# Nanobody substitutions against dUTP diphosphatase

The target is dUTP diphosphatase from Mycoplasmatota.

Target sequence: MNLKKIFEKQLILDEAIFNRSKKIHNIHSFDEIKRLTIIALIIELGEFMNEIETFKYWKKTRKDNKSKILDELADVLHFATSWAIRKNIDSNIKPVIYSEDPNEQFIEIMKWVNKWFDEDTKENIKYTIELIFGLASMVGFNDEEIEDSYMKKNQINFKRIIENY

Starting nanobody, numbered sequentially rather than by an antibody scheme: QVQLVESGGGLVRTGGSLRLSCAASGSIYRLRMFKWYRQAPGLQREWIATIVSDETTEYASSVEGRFTGSRENEETVYLYLNNLEPEDTAVYYCEVIDPRTWEYYWGQGTQVTVSS

Backbone model:
């Protein structure tokens, strides 16, 4: 998937968020908040998986919640692409499927994102993002659906920042 | 270290057009955000445009529809000023943001003067 437009929009949003953070919390650098952004990504990954529902062994059927799954993926992409921009990662991302079982794919994602706390290398971040897109491909989303959902969420998030949220 | 040079200012009649340019040297990162600001005499500096690419631009309401930004390459952006009015008279500044560090760099400015 080509993330060029997503990176450009995320860059504008990140700058707005950073300027608000400077005013409200007296934050002077990204290094002060970078671990918090990893926490936020982990939380959004959990919400994404919660809508995918494959780990819910007690449910007989899953509801069709495609728009909700896309909405949670957009939140994941907010934090993931913010990191990709910082690490100068190329905007062409190829999905990586570690396992055909979505639950095992998610476990692998969580193993790799946890490494970011101590090893935030370009390679670790790129691979984590490739795994995330691998999971998204298993759910059956195409590039246009992902981009459209991201752009809607980006606009909502930008409005919240402007309104002193 | 990033250095910025604005150019293309000058004296123009009401209704006229100008093309401003901003050249940033010392490219340490491909994806950069350029902003244009202006400062009229006795007024505060005003944001007028943000340029990330030809496809990703934003404008202040005061200039939307009259001003158009474009990106020539990784180092250079343009601002096309159309249908200029005396109220557009100002020093125009370019700013670039390094997304890796969130460091901001400013140019010296270029004067635009619109006569009636």
């Amino acid at each position: 998937m080509n993330l060029k437009k997503i990176f450009e929009k995320q860059l504008i949003l990140d700058e707005a968020i950073f300027n608000r953070s400077k005013k409200i919390h007296n934050i002077h650098s990204f290094d002060e908040i970078k671990r918090l952004t990893i926490i936020a990504l982990i939380i959004e990954l959990g919400e994404f998986m919660n809508e995918i529902e494959t780990f819910k062994y007690w449910k007989k059927t899953r509801k069709d919640n495609k728009s909700k799954i896309l909405d949670e993926l957009a939140d994941v992409l907010h934090f993931a692409t913010s990191w990709a921009i910082r690490k100068n990662i190329d905007s062409n991302i190829k999905p990586v499927i570690y396992s055909e079982d979505p639950n095992e794919q998610f476990i692998e994602i969580m193993k790799w994102v946890n490494k970011w706390f101590d090893e935030d290398t370009k390679e670790n971040i790129k691979y984590t993002i490739e795994l995330i897109f691998g999971l998204a491909s298993m759910v059956g989303f195409n590039d246009e659906e992902i981009e459209d959902s991201y752009m809607k969420k980006n606009q909502i998030n930008f409005k919240r920042i402007i309104e002193n949220y | 270290q990033v250095q910025l040079v604005e150019s293309g200012g000058g004296l123009v009649r009401t209704g006229g057009s100008l093309r401003l340019s901003c050249a940033a040297s010392g490219s340490i990162y491909r994806l950069r955000m350029f902003k244009w600001y202006r400062q009229a005499p006795g007024l505060q500096r005003e944001w007028i445009a943000t340029i990330v690419s030809d496809e990703t631009t934003e404008y202040a309401s005061s200039v939307e529809g009259r001003f158009t930004g474009s990106r020539e390459n990784e180092e250079t952006v343009y601002l096309y000023l159309n249908n200029l009015e005396p109220e557009d008279t100002a020093v125009y500044y370019c700013e670039v943001i390094d997304p890796r560090t969130w460091e901001y760099y400013w140019g010296q400015g270029t004067q635009v003067t619109v006569s009636s």

All structures and outcomes here are computed predictions, not laboratory measurements.

## Step 1: T56V, R100W, Y104F

Introducing T56V, R100W and Y104F is predicted to leave binding about the same, so the starting design remains the running best. V56 and F104 lack the hydroxyls that hydrogen-bond to target E8, E15 and N19. In CDR3, W100 spreads over target F30, D31, K34, W83, R86 and K87, which may offset those losses.

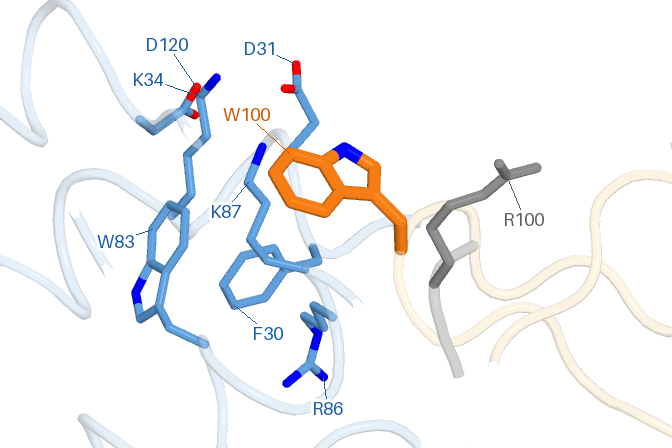
R100W, with the old side chain gray, the new one orange and target residues, including F30, W83 and R86, blue. Dashes in these pictures mark polar contacts in a single prediction; the text counts only contacts that most of the models share.

## Step 2: R32H, Y104R

The binder with R32H and Y104R matches the running best in predicted binding, and neither is kept. CDR1 position 32 only grazes target L11 either way. R104 forms a salt bridge with target E15 and hydrogen-bonds to N19, plausibly standing in for the tyrosine's polar contacts.

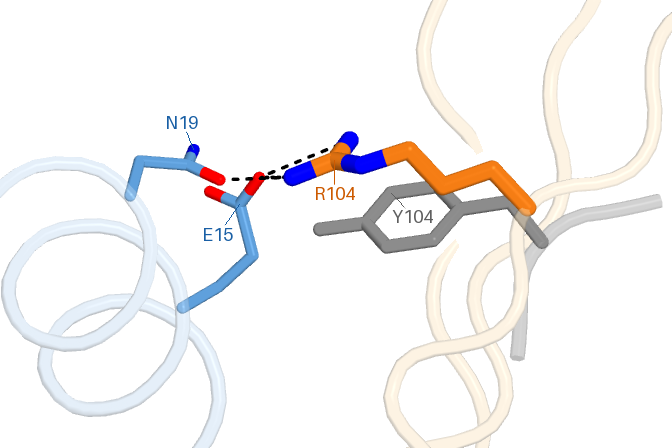
Y104R beside target E15 and N19.

## Step 3: M33I, R100Q

If the binder is given M33I and R100Q, it is expected to bind much as before, and the running best stands. In CDR1, I33 retains the methionine's contacts with target L11 and E15 but loses I12. Q100 preserves a backbone hydrogen bond to target R86, which apparently does not require arginine.

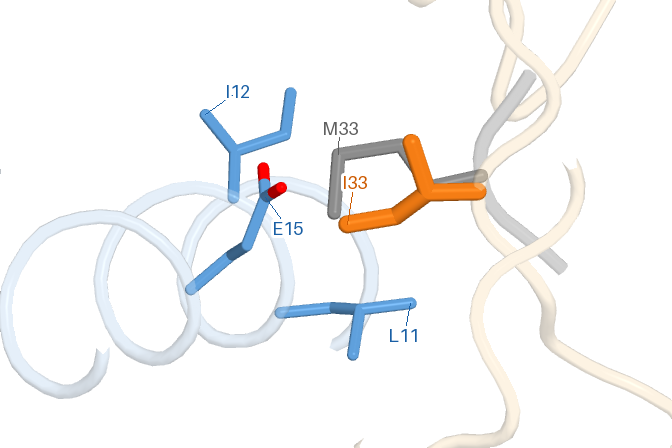
M33I beside target L11, I12 and E15.

## Step 4: Y29H, V52E

Introducing Y29H and V52E sharply lowers predicted binding, and both are dropped. In the running best, Y29 touches target I85 and N88, while V52 in CDR2 rests against E8 and I12. A glutamate there might repel target E8, but the variant cannot be placed reliably, so its contacts offer no explanation.

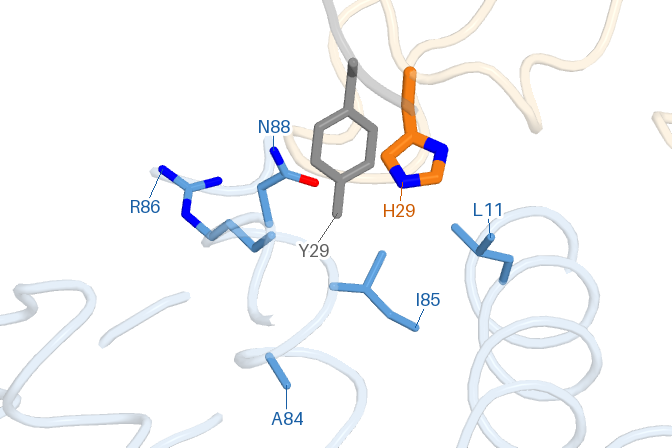
Y29H with target L11, I85, R86 and N88.

## Step 5: Y29S, K35G, E58N

The binder with Y29S, K35G and E58N is predicted to fall far short of the running best and is discarded. Glycine removes the salt bridge from binder K35 to target E15, and S29 makes no lasting contact. N58 hydrogen-bonds to target K9 and touches I12 and F158. The lost charge pair is a plausible cost, though it is not tested alone.

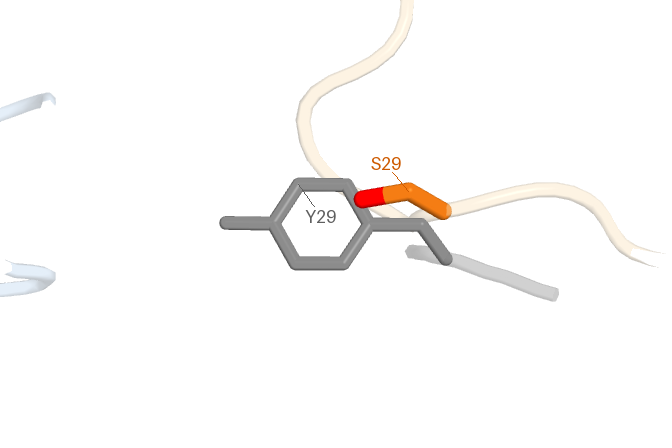
Y29S, with the old binder laid onto the new pose and no target residue near enough to draw.

## Step 6: R30S, E58L

Given R30S and E58L, the binder is expected to bind better, and both enter the running best. R30 has no stable contact, and S30 merely brushes target N88. CDR2 position 58 lies against target I12 before and after. Leucine may suit that nonpolar neighbour better than glutamate does, but either substitution could supply the gain.

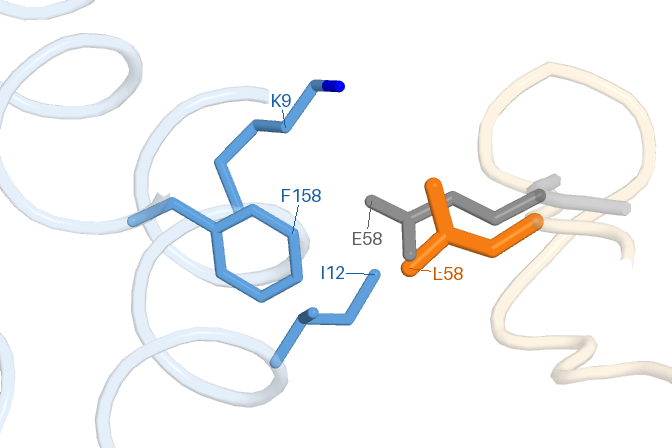
E58L beside target K9, I12 and F158.

## Step 7: T56S, W102A

Introducing T56S and W102A lowers predicted binding, so neither is kept. S56 preserves the hydrogen bond to target E8. In CDR3, W102 covers target L11, D14, E15, F18 and F30, whereas alanine reaches only F18. Losing that broad surface is the likelier cause, although binder L58 also leaves target I12.

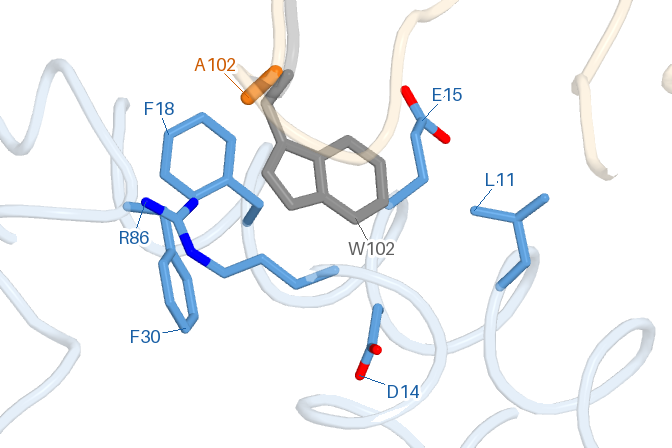
W102A with target L11, D14, E15, F18 and F30.

## Step 8: S53R, E55Q, T56Y

The binder with S53R, E55Q and T56Y is predicted to underperform the running best by a wide margin and is set aside. S53 and T56 both hydrogen-bond to target E8. R53 forms a salt bridge there instead but approaches the positive target K4, while Y56 rests on K9 and Q55 stays peripheral. Charge repulsion and added bulk in CDR2 may both contribute.

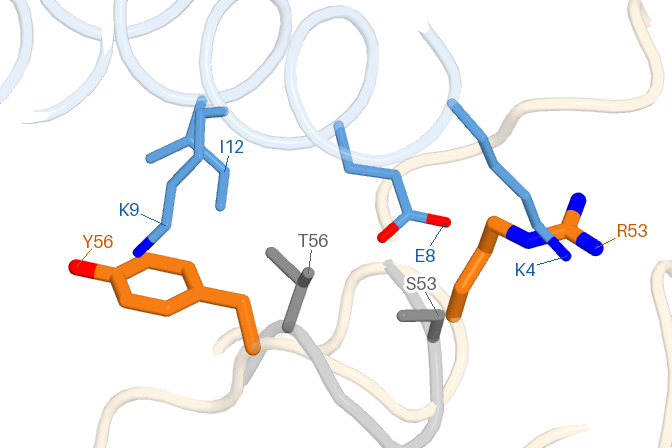
T56Y and S53R with target K4, E8, K9 and I12.

## Step 9: M33L, R100Q

If the binder is given M33L and R100Q, it is expected to bind better, and both are carried forward. L33 keeps the methionine's contacts with target L11, I12 and E15. Position 100 goes from grazing target R86 to making a backbone hydrogen bond with it. R100Q brings no gain alongside M33I in step 3, hinting that leucine fits better, but the backgrounds differ.

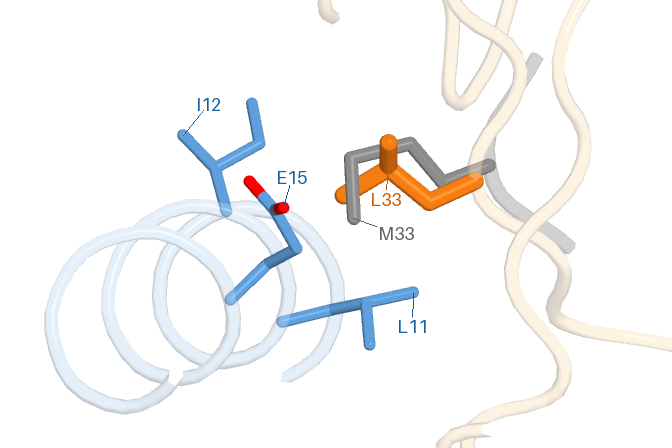
M33L beside target L11, I12 and E15.

## Step 10: Y29S, T56K

Introducing Y29S and T56K greatly weakens predicted binding, and the running best is unchanged. S29 gives up the tyrosine's contact with target N88. K56 loses the hydrogen bond to target E8 and lies against E8 and K9 without forming a salt bridge. As in step 8, a large side chain may fit poorly here.

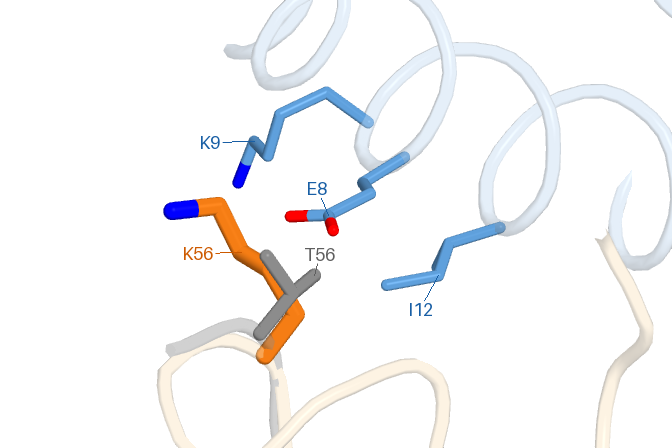
T56K beside target E8, K9 and I12.

## Step 11: S30R, L33M, L58K

The binder with S30R, L33M and L58K trails the running best in predicted binding and is not retained. R30 only skims target N88 and D90, while M33 and K58 touch the same target residues as the leucines they replace. The contacts do not explain the decline, though two of the substitutions reverse parts of earlier improvements.

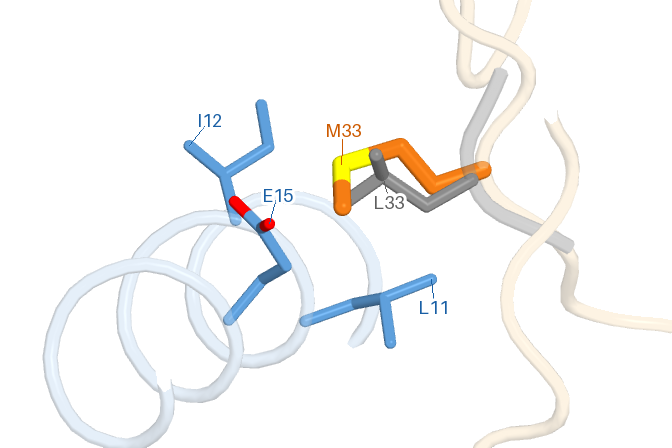
L33M beside target L11, I12 and E15.

## Step 12: Y29S, I97L, E103R

Given Y29S, I97L and E103R, the binder is expected to bind better and becomes the running best. In CDR3, L97 settles against target E15, which isoleucine hardly reaches. S29 only brushes target N88, and position 103 has no stable contact either way. Elsewhere, binder Q100 and W102 gain packing while L31 and Y104 lose some.

No single substitution can be credited. Still, Y29 is dispensable here, which suggests that the substitutions accompanying Y29S drive the losses in steps 5 and 10.

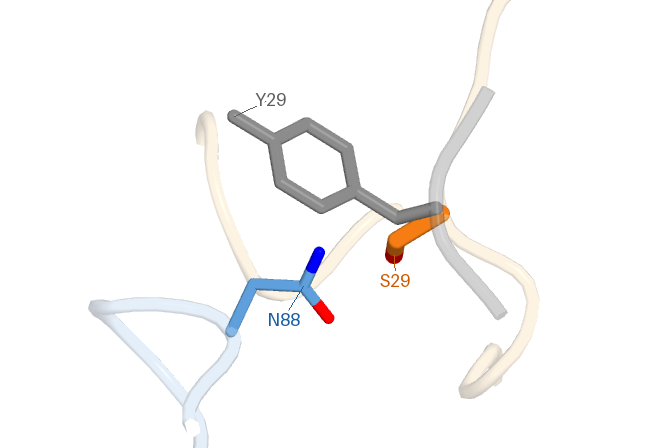
Y29S beside target N88.

## Step 13: L58R, T101S

Introducing L58R and T101S leaves predicted binding essentially intact, and neither is adopted. R58 keeps target F158 but loses I12, and position 101 makes no lasting contact before or after. Position 58 therefore seems not to require a hydrophobic residue.

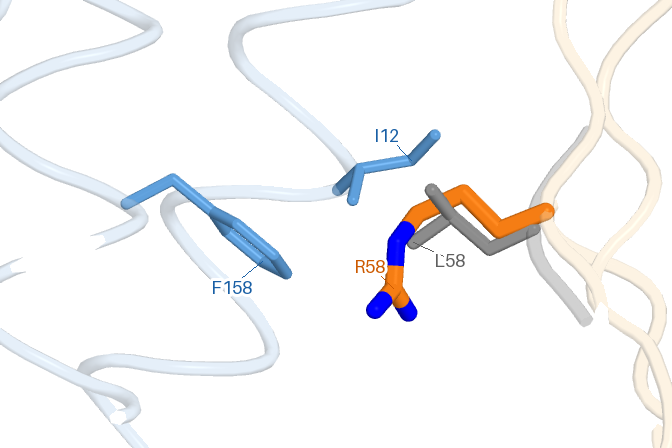
L58R beside target I12 and F158.

## Step 14: L97K, W102Y

The binder with L97K and W102Y is modelled as binding far more weakly than the running best and is dropped. K97 gains a salt bridge to target E15. Y102 keeps target F18 but trades L11, D14 and E15 for F30 and R86. The new charge pair may not repay the lost tryptophan packing, or burying a lysine may itself be costly.

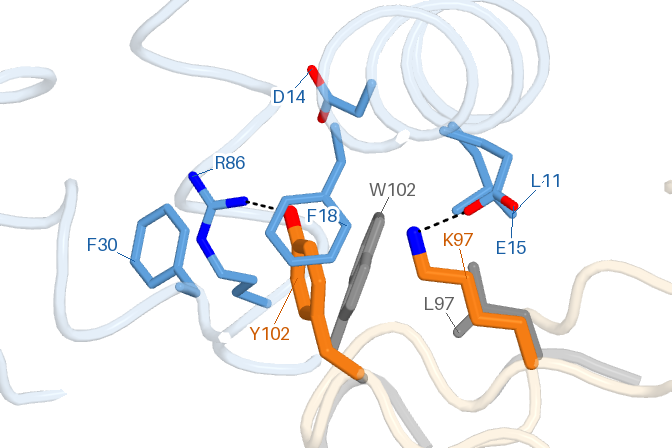
W102Y and L97K with target L11, D14, E15, F18, F30 and R86.

## Step 15: L33I, W102F

If the binder is given L33I and W102F, it is expected to bind worse, so the running best stands. I33 has the same partners as leucine. F102 holds target D14, E15 and F18 but misses L11, suggesting that a single ring is too small. Binder T50 and L58 also lose target I12 and F158, respectively.

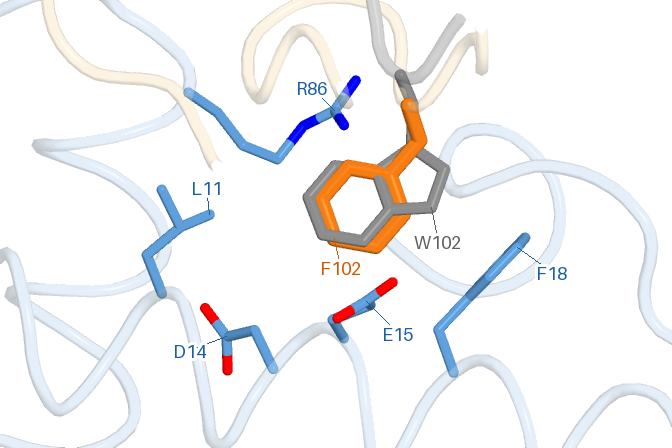
W102F with target L11, D14, E15 and F18.

## Step 16: L58Q, Q100E

Introducing L58Q and Q100E makes little difference to predicted binding, and neither is kept. Q58 retains target I12 but loses F158, while E100 lies against target N88 as glutamine does. Both positions appear tolerant.

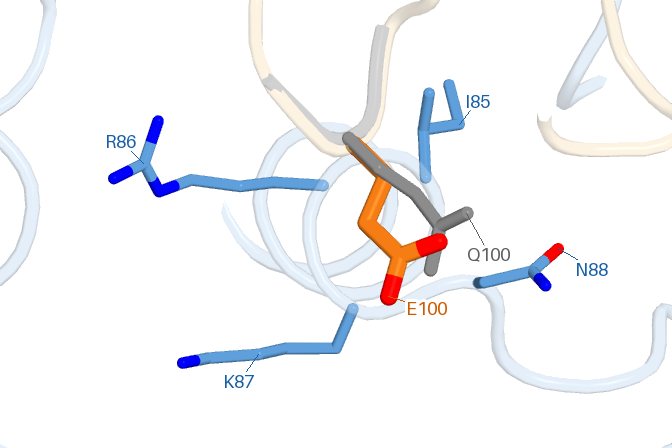
Q100E with target I85, R86, K87 and N88.

## Step 17: L58Y, W102F

The binder with L58Y and W102F is predicted to underperform the running best and is discarded. Y58 keeps target I12 and exchanges F158 for a hydrogen bond to K9. F102 reaches target R86 but again misses L11, and binder T50 again loses target I12. The repeat points toward W102F, although it is never tried alone.

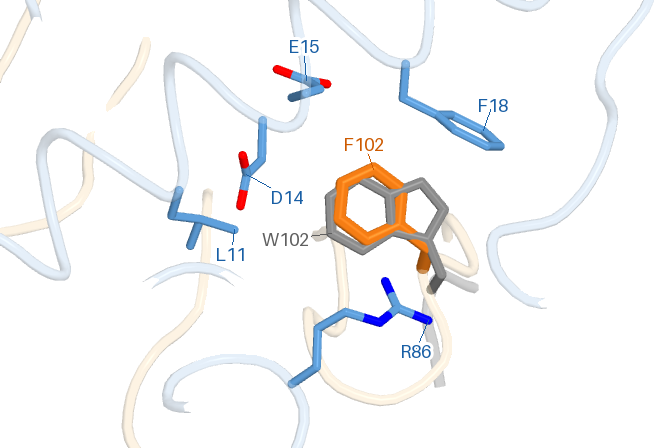
W102F with target L11, D14, E15, F18 and R86.

## The design with Y29S, R30S, M33L, E58L, I97L, R100Q and E103R

The overall best is the step 12 design, which includes the substitutions from steps 6 and 9. Its interface is confidently modelled, and its predicted binding is far better than that of the starting nanobody.

Final sequence: QVQLVESGGGLVRTGGSLRLSCAASGSISSLRLFKWYRQAPGLQREWIATIVSDETTLYASSVEGRFTGSRENEETVYLYLNNLEPEDTAVYYCEVLDPQTWRYYWGQGTQVTVSS

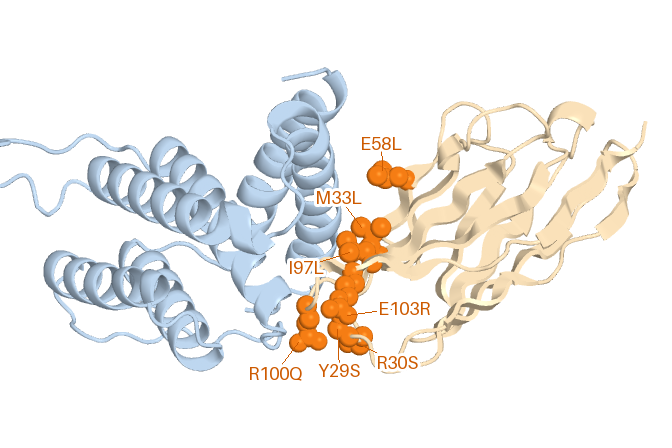
The whole final complex, with the target pale blue, the binder pale orange and side chains that differ from the start as orange spheres.

## What the predictions favor

The predictions favor nonpolar cover for the target helix around L11 and I12, supplied by binder L31, L33, V52 and P99, with T50 and L58 alongside. Tryptophan is preferred at binder position 102, where it spans target L11, D14, E15 and F18. The helix's glutamates take polar partners: the small hydroxyl side chains of binder S53 and T56 meet target E8, while binder K35 and Y104 meet target E15, with L97 packed against it. Binder positions 58, 100 and 104 accept some variety, and size may matter more than the hydroxyl at 56.

Because substitutions always come in groups, what to avoid is an inference. Predicted binding falls whenever the binder has a smaller residue at 102, a bulky one at 53 or 56, glycine at 35, glutamate at 52 or lysine at 97. An added salt bridge does not rescue the designs that also disturb these existing contacts.